Tuning a minibinder against the pilus adhesin PilV

A tyrosine on one of the target's helices lay where the two ends of the starting binder came together, touched by both. The target was PilV, the pilus tip adhesin of a shufflon-bearing conjugative plasmid from Gammaproteobacteria, and the binder was a 72-residue miniprotein. None of these binders was made or tested, and all structures and binding effects are predictions.

Target sequence: GGTPYPVKALIQMAKDITAGLGGYIQDGKTATGALRSWSVALSNYGAKSGNGHIAVLLSTDELSGAAEDTDRLYRFQVNGRPDLNKRHTAIDMGSNNLNNVGAVNAQTGNFSGNVNGVNGTFSGQVKGNSGNFDVNVTAGGDIRSNNGWLITRNSKGWLNETHGGGFYMSDGS

Starting binder sequence: MKYFLIEVQIGKGKKVSYNLKLAKSLSKKEKKLARKVVKKLYKKLAKIYNKKFAKEDDDGNAILRFEVYKEQ

Predicted starting complex, target first:
């Protein structure tokens, strides 16, 4: 059999287990939360008990979550346990949004839709079917058109701002 | 929403161990979940017992008897 423990010890153990979901049974009839946040009659559960017992009350959702706590990602830092804030496998968002992100630091990105932003800086190439720029294009090297015109409008033409440049036409004309 | 009550009795024993009784009203899925939860609760309670109470207990051991019920 068992030996009852003092009420003080039961309350401390209940508090340590569940951050307020733990409780105790003193009268054999009622389970009471250690912080007095809840109270239930044991008869509502078909339960019989003597005094000196610990009680934990869980909803269906809490039962499922508590059973899987090693797979949970904690929202708050726990001293000495950075692993609880780390994902060990991919996140499946289920086609739902990721909102209110301060920054994304990633090695790669794949987007099937639009990307909207203010500025872009790329150390490699940008490749696309077309570009539309409202102001200037500045290139440190050649601008090449393989199959089209270079067109100016509004009484503007070609300006060579420095010495030694001009037009070259390899076929002569 | 349904609630589950986990009752824990702490008794004297030769080694820290546990027993589990699951009410018939629990479904197979609910019993599986309850076993996982009880195992975790056992580990936490055993640590607390050893840290805070074992020094004052001549045997230094506890049998944790778990019973899990579903709200009727």
């Amino acid at each position: 059999g068992g030996t009852p423990y003092p009420v003080k010890a039961l309350i401390q153990m209940a508090k340590d287990i569940t951050a307020g979901l733990g409780g105790y049974i003193q009268d054999g009839k009622t389970a009471t939360g250690a912080l007095r946040s809840w109270s239930v009659a044991l008869s509502n559960y078909g339960a019989k008990s003597g005094n000196g017992h610990i009680a934990v009350l869980l909803s269906t959702d809490e039962l499922s979550g508590a059973a899987e706590d090693t797979d949970r990602l904690y929202r708050f830092q726990v001293n000495g346990r950075p692993d609880l804030n780390k994902r060990h496998t991919a996140i499946d968002m289920g086609s739902n949004n990721l909102n209110n992100v301060g920054a994304v630091n990633a090695q790669t990105g794949n987007f099937s839709g639009n990307v909207n932003g203010v500025n872009g800086t790329f150390s490699g190439q940008v490749k696309g079917n077309s570009g539309n720029f409202d102001v200037n294009v500045t290139a440190g090297g050649d601008i090449r058109s393989n199959n089209g015109w270079l067109i100016t409008r509004n009484s503007k033409g070609w300006l060579n701002e420095t010495h030694g440049g001009g037009f070259y036409m390899s076929d002569g004309s | 929403m349904k609630y589950f009550l986990i009752e824990v009795q702490i008794g004297k024993g030769k080694k820290v161990s546990y027993n589990l009784k699951l009410a018939k009203s629990l479904s197979k899925k609910e019993k599986k979940l309850a076993r996982k939860v009880v195992k975790k609760l056992y580990k936490k309670l055993a640590k607390i017992y050893n840290k805070k109470f074992a020094k004052e207990d001549d045997d230094g051991n506890a049998i944790l008897r778990f019973e899990v019920y579903k709200e009727q």

The tyrosine was target Y45. Nearby, the binder's first strand paired with the target strand running through I54, V56 and L58, while its helix lay across target M13, I17 and L63. Each design was compared with the best one so far, called the reference. Numbered positions below always belong to the binder.

In our computational screen, E to A at position 7 with V to K at position 8 was predicted to strengthen binding greatly. The glutamate had hydrogen-bonded to target S49 and H53, and the valine's backbone had paired with target I54. In the new, shifted pose, the alanine took over that pairing and the lysine rested on H53. The strand appeared to have slid by one residue, perhaps into a better fit. Both substitutions entered the reference.

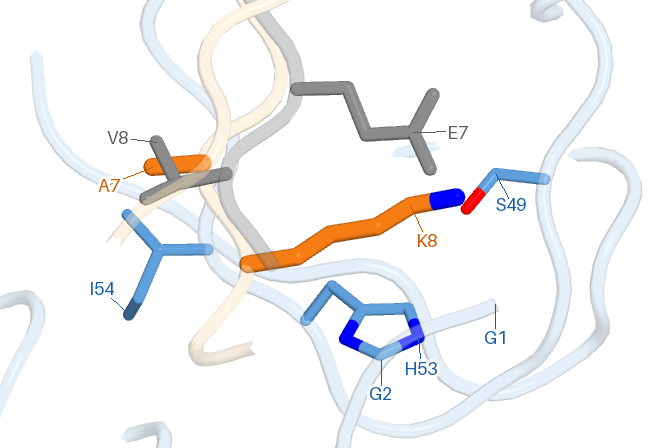
E to A at position 7 and V to K at position 8 near target S49, H53 and I54 (blue), with old side chains gray, new ones orange and the old binder laid onto the new pose. Each close-up shows one of several predicted models, with close polar atoms joined by dashes; the discussion ignores those that don't recur across predictions.

Our model estimated that Q to N at position 72 did not appreciably change binding. The shorter amide still lay against target N44 and Y45, but exchanged a hydrogen bond to the backbone of G46 for bonds to those of S43 and N44. The trade seemed even, and the reference stood.

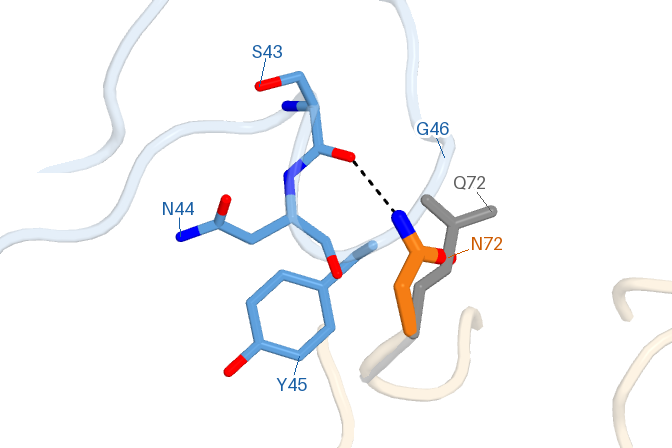
Q to N at position 72 beside target S43, N44, Y45 and G46.

The variant assessed next combined F to A at position 4, L to A at position 45, K to M at position 52 and E to L at position 71, and its predicted binding was far weaker than that of the reference. The phenylalanine had reached into a largely nonpolar patch including target V40, L42 and A55, whereas alanine touched only Y45. Position 45 nearly lost target I17. Lost packing may have outweighed the methionine's new contacts, but no single substitution could be blamed.

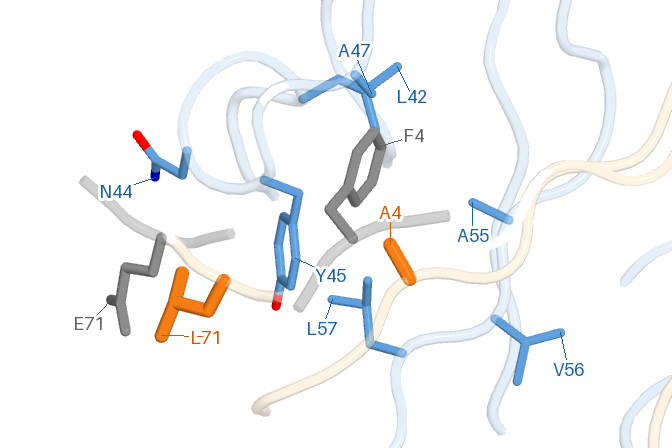
F to A at position 4 and E to L at position 71 near target L42, N44, Y45 and L57.

Incorporating F to L at position 4 was expected to boost affinity. Of the ring's partners, leucine kept only target Y45, so the contacts did not explain the gain. A smaller hydrophobic side chain may have sat more easily between the chains. This design became the reference.

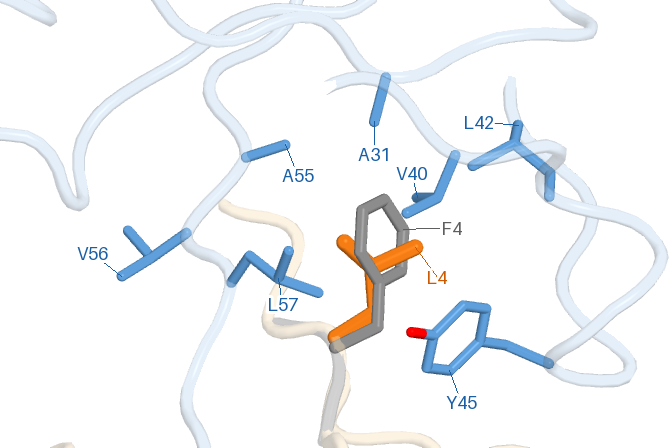
F to L at position 4 among target V40, L42, Y45 and A55.

In the screen, K to Q at position 2, A to K at position 34, Y to F at position 49 and E to R at position 67 were together predicted to weaken binding sharply. The glutamine added a hydrogen bond to target Y45, the new lysine met L63, and the ring at position 49 kept its partners. Position 7 stopped packing against target I54, but little else accounted for so large a decline.

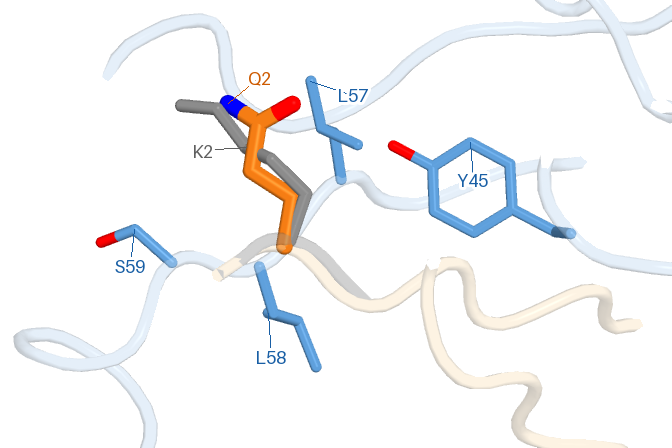
K to Q at position 2 beside target Y45, L57 and L58.

Our model estimated that K to N at position 8 diminished binding. Both side chains rested on target H53, but with asparagine the neighboring alanine lost its packing against I54. Lysine's longer, flexible chain may have seated this end of the strand better.

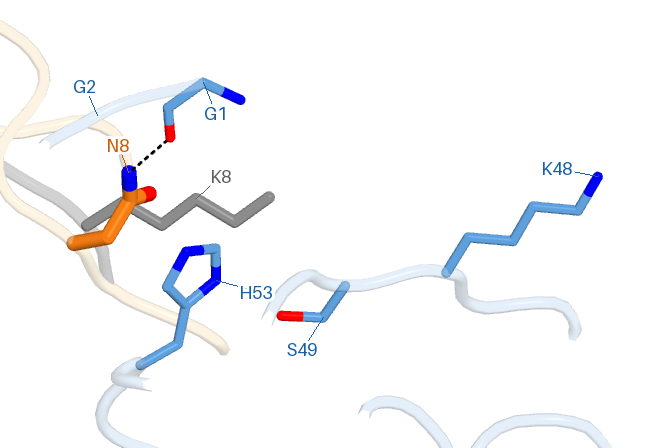
K to N at position 8 near target S49 and H53.

For the variant with L to F at position 5, Q to L at position 9, L to F at position 45 and Q to E at position 72, computed binding was weaker than that of the reference. Position 5 moved its packing from target V56 to L58 and L63, and position 45 reached I54. Position 9 lost its hydrogen bonds to target T3 and Y5, a possible cost that could not be separated from the other changes.

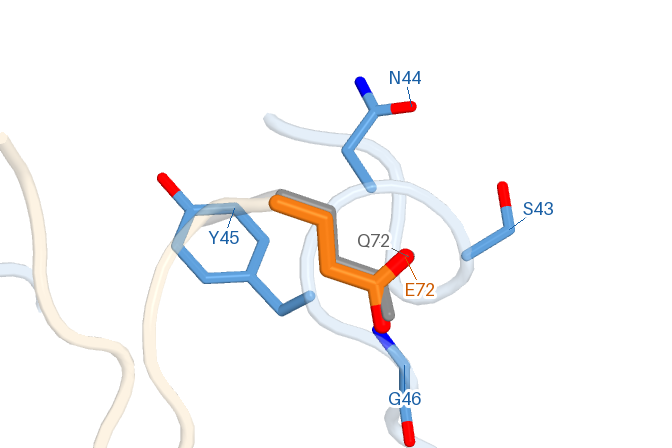
Q to E at position 72 beside target N44, Y45 and G46.

Incorporating I to D at position 6 was expected to reduce affinity greatly. Isoleucine had packed against target I25, whereas aspartate hydrogen-bonded to H53. Position 7 also lost its packing on target I54, and position 9 its backbone bond to T3. The new polar contact apparently could not repay the loss of a hydrophobic one and the cost of partly burying a charge.

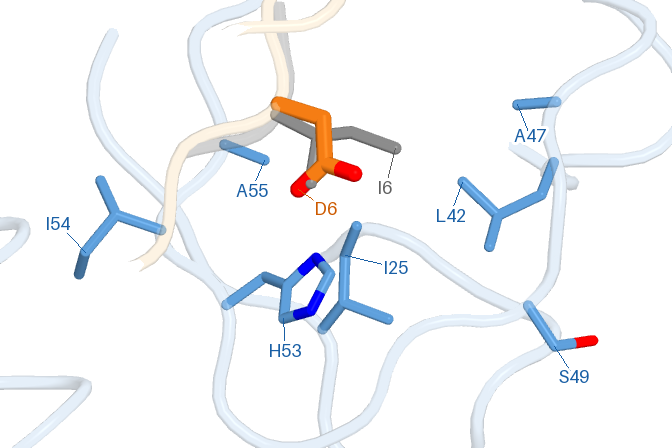
I to D at position 6 near target I25, H53 and I54.

The screen predicted that I to S at position 10 would weaken binding. Either residue only grazed target G2, but the tyrosine at position 49 lost contact with target Y5 and M13. The isoleucine may therefore have acted indirectly, by supporting the binder's own packing.

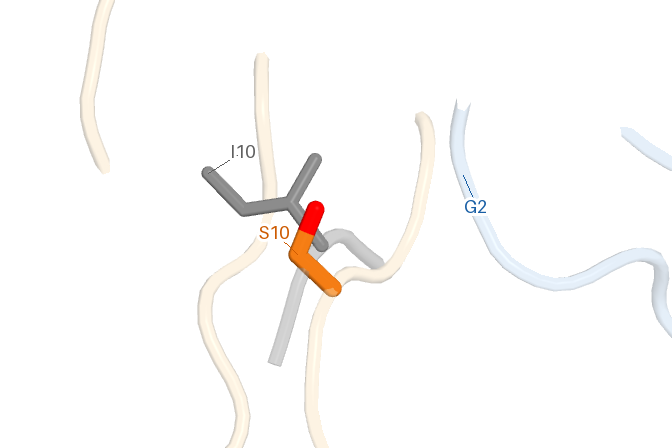
I to S at position 10 near target G2.

Our model estimated that E to L at position 71, on its own, greatly diminished binding. The glutamate had lain against target Y45, and with leucine the complex could no longer be placed reliably. Hydrophobicity was evidently no advantage beside this ring, though the old contact did not explain the size of the effect.

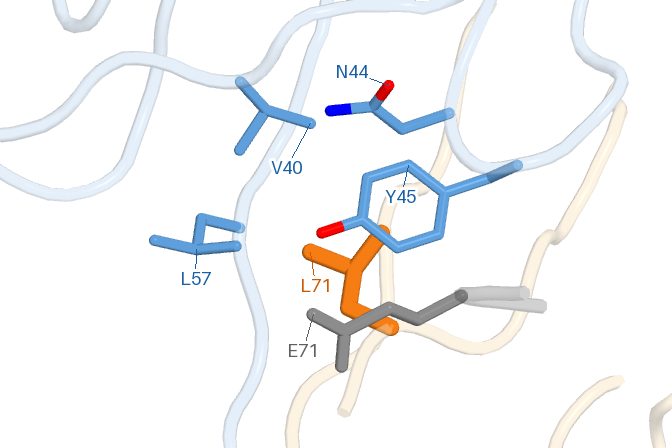
E to L at position 71 near target N44, Y45 and L57.

The variant carrying Y to D at position 69 and K to L at position 70 had far weaker predicted binding than the reference, and its placement was uncertain. The tyrosine had covered target Y45, G46 and A47, while the lysine had scarcely reached the target. Replacing a broad ring with a small acid was the likelier cause, although neither change was examined alone.

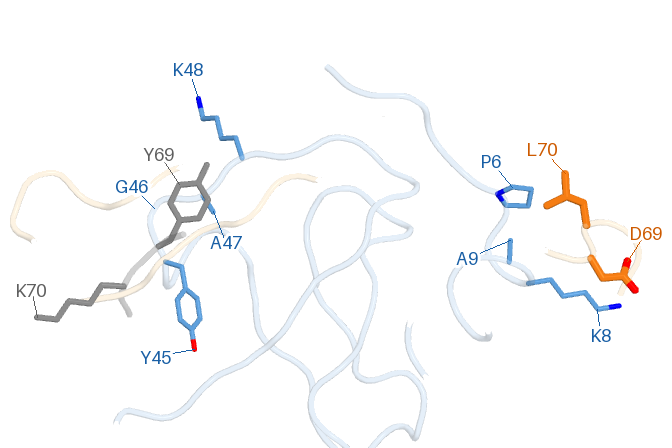
Y to D at position 69 and K to L at position 70 near target Y45, G46 and A47, with the variant laid onto the earlier pose.

Incorporating I to N at position 6 with A to R at position 34 was expected to reduce affinity steeply. No dependable binding arrangement emerged. As with aspartate, a polar residue had replaced the partner of target I25, but the bulky arginine near target L63 could also have contributed.

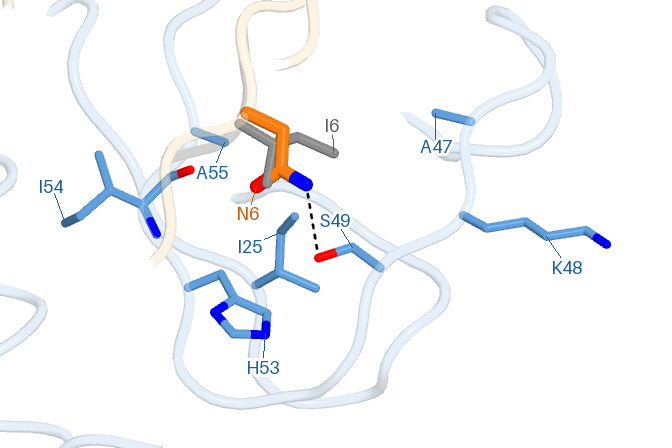
I to N at position 6 near target I25, S49 and H53.

In the screen, E to I at position 71 was predicted to weaken binding severely. Like leucine, isoleucine left the complex without a trustworthy pose. The two results suggested that glutamate's charge or polarity mattered beside target Y45, although no salt bridge to the target had been seen there.

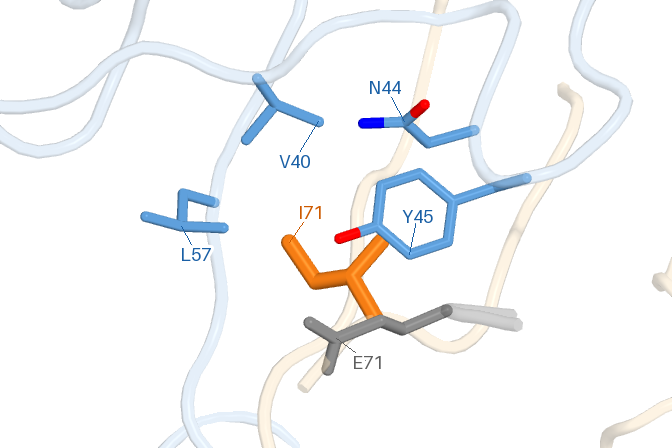
E to I at position 71 near target N44, Y45 and L57.

Our model estimated that I to Y at position 6, A to I at position 7, F to Q at position 53 and K to L at position 70 together diminished binding greatly. The pose was too uncertain to interpret. Larger side chains may have crowded target I25 and I54, and position 53 gave up a ring that had touched target Y5, A9 and M13.

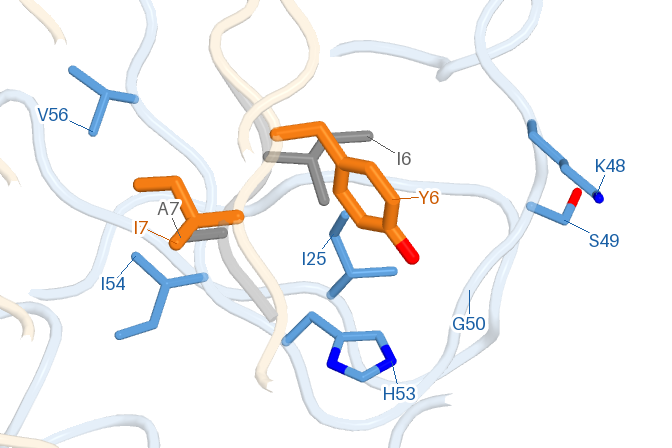
I to Y at position 6 and A to I at position 7 near target I25, H53 and I54.

For the variant with L to M at position 4, Q to R at position 9, F to Y at position 53 and Q to N at position 72, computed binding was stronger than that of the reference. The flexible methionine reached target L42 and L57 as well as Y45, and the arginine kept the backbone bond to T3. The tyrosine packed on target A9, Q12 and M13 and hydrogen-bonded to D16, which also gained a salt bridge from the lysine at position 51. Asparagine alone had earlier made little difference, so the gain probably lay among the other substitutions. All four entered the reference.

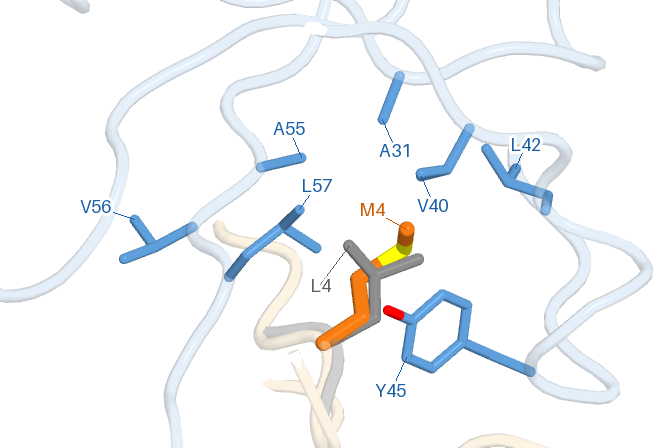
L to M at position 4 among target L42, Y45 and L57.

Incorporating K to R at position 2, Y to L at position 3, A to D at position 7 and K to Y at position 51 was expected to reduce affinity substantially. Position 3 lost its backbone bond to target L58 and its packing from there to L63. Position 7 no longer paired with target I54, and the salt bridge to D16 disappeared. Disrupted strand pairing was a plausible cause.

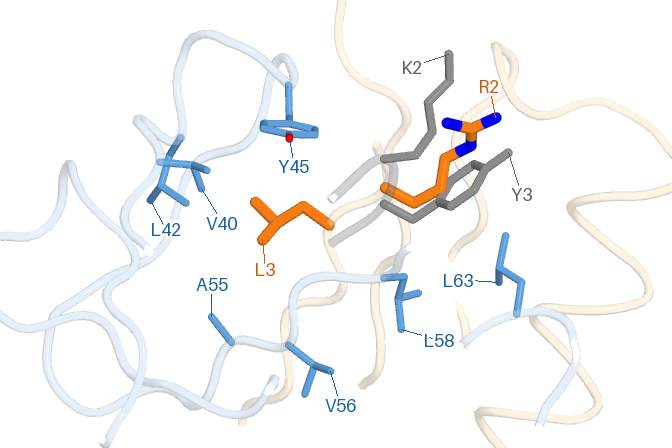
Y to L at position 3 and K to R at position 2 near target Y45, L58 and L63.

The screen predicted that M to E at position 1, K to R at position 8, R to P at position 9 and I to E at position 48 would together weaken binding greatly. Position 1 traded packing on target L21 and L57 for hydrogen bonds to T60. Proline, which lacks a backbone NH, lost the bond to target T3. Position 48 gave up packing on target M13 and I17 and put a negative charge near D16. Any of these could have hurt.

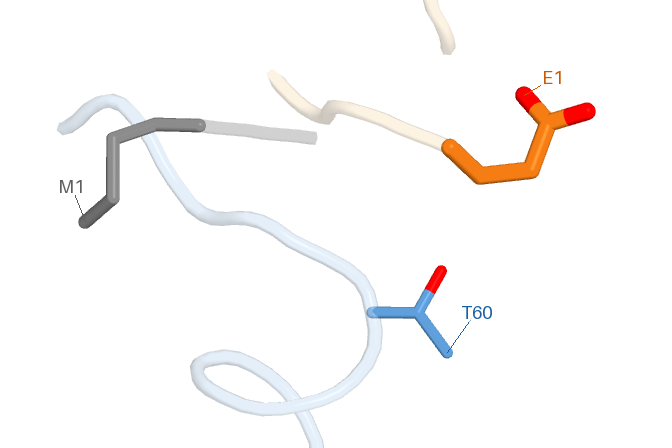
M to E at position 1 beside target T60, with the old binder laid onto the new pose.

Our model estimated that N to D at position 72 diminished binding. Aspartate kept the packing and the backbone pairing with target N44, but lost the additional hydrogen bonds to the backbones of S43 and N44. Unlike asparagine or glutamine, a charged carboxylate cannot donate to a backbone carbonyl, which may explain the difference.

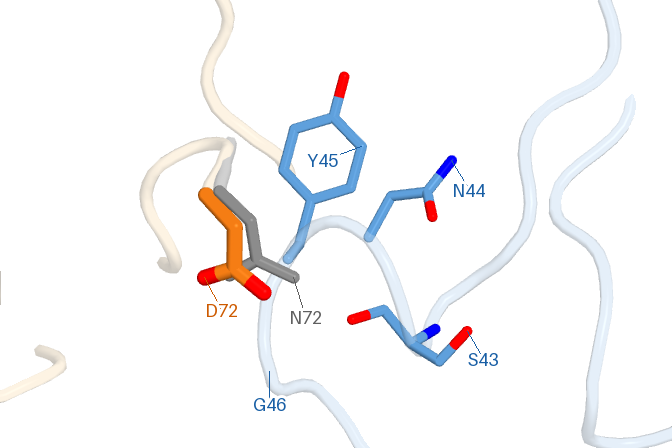
N to D at position 72 beside target S43, N44 and Y45.

The best design overall carried M at position 4, A at 7, K at 8, R at 9, Y at 53 and N at 72. Its interface was modelled with confidence, and its predicted binding was far stronger than that of the starting binder.

Final binder sequence: MKYMLIAKRIGKGKKVSYNLKLAKSLSKKEKKLARKVVKKLYKKLAKIYNKKYAKEDDDGNAILRFEVYKEN

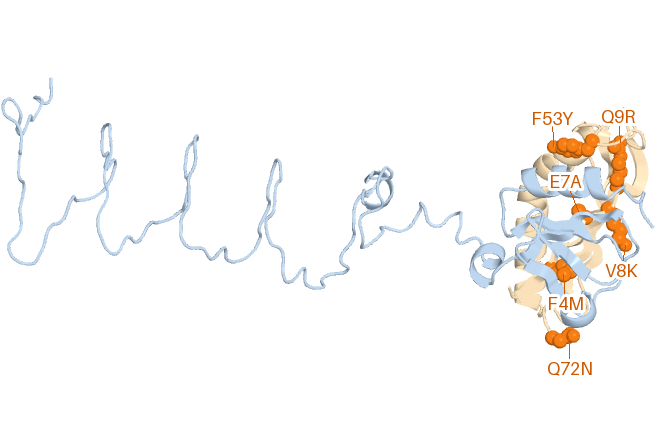
The final complex, with the target pale blue, the binder pale orange and side chains that differ from the start as orange spheres.

Taken together, the predictions favored a first strand paired with target L58, V56, I54 and T3. Along it they favored leucine or methionine at position 4, isoleucine at 6 against target I25, and alanine at 7 followed by lysine at 8, with isoleucine retained at 10. Around target Y45 they favored glutamate at position 71, a neutral amide at 72 and, less certainly, tyrosine at 69. Evidence from combined substitutions also supported methionine at position 1, tyrosine at 3, hydrophobic residues at 45 and 48 against target I17, and lysine at 51 and tyrosine at 53 facing target D16. The predictions argued against small polar residues at positions 6, 8 and 10, leucine or isoleucine at 71 and aspartate at 72, and more tentatively against proline in the pairing strand or an acid near target D16.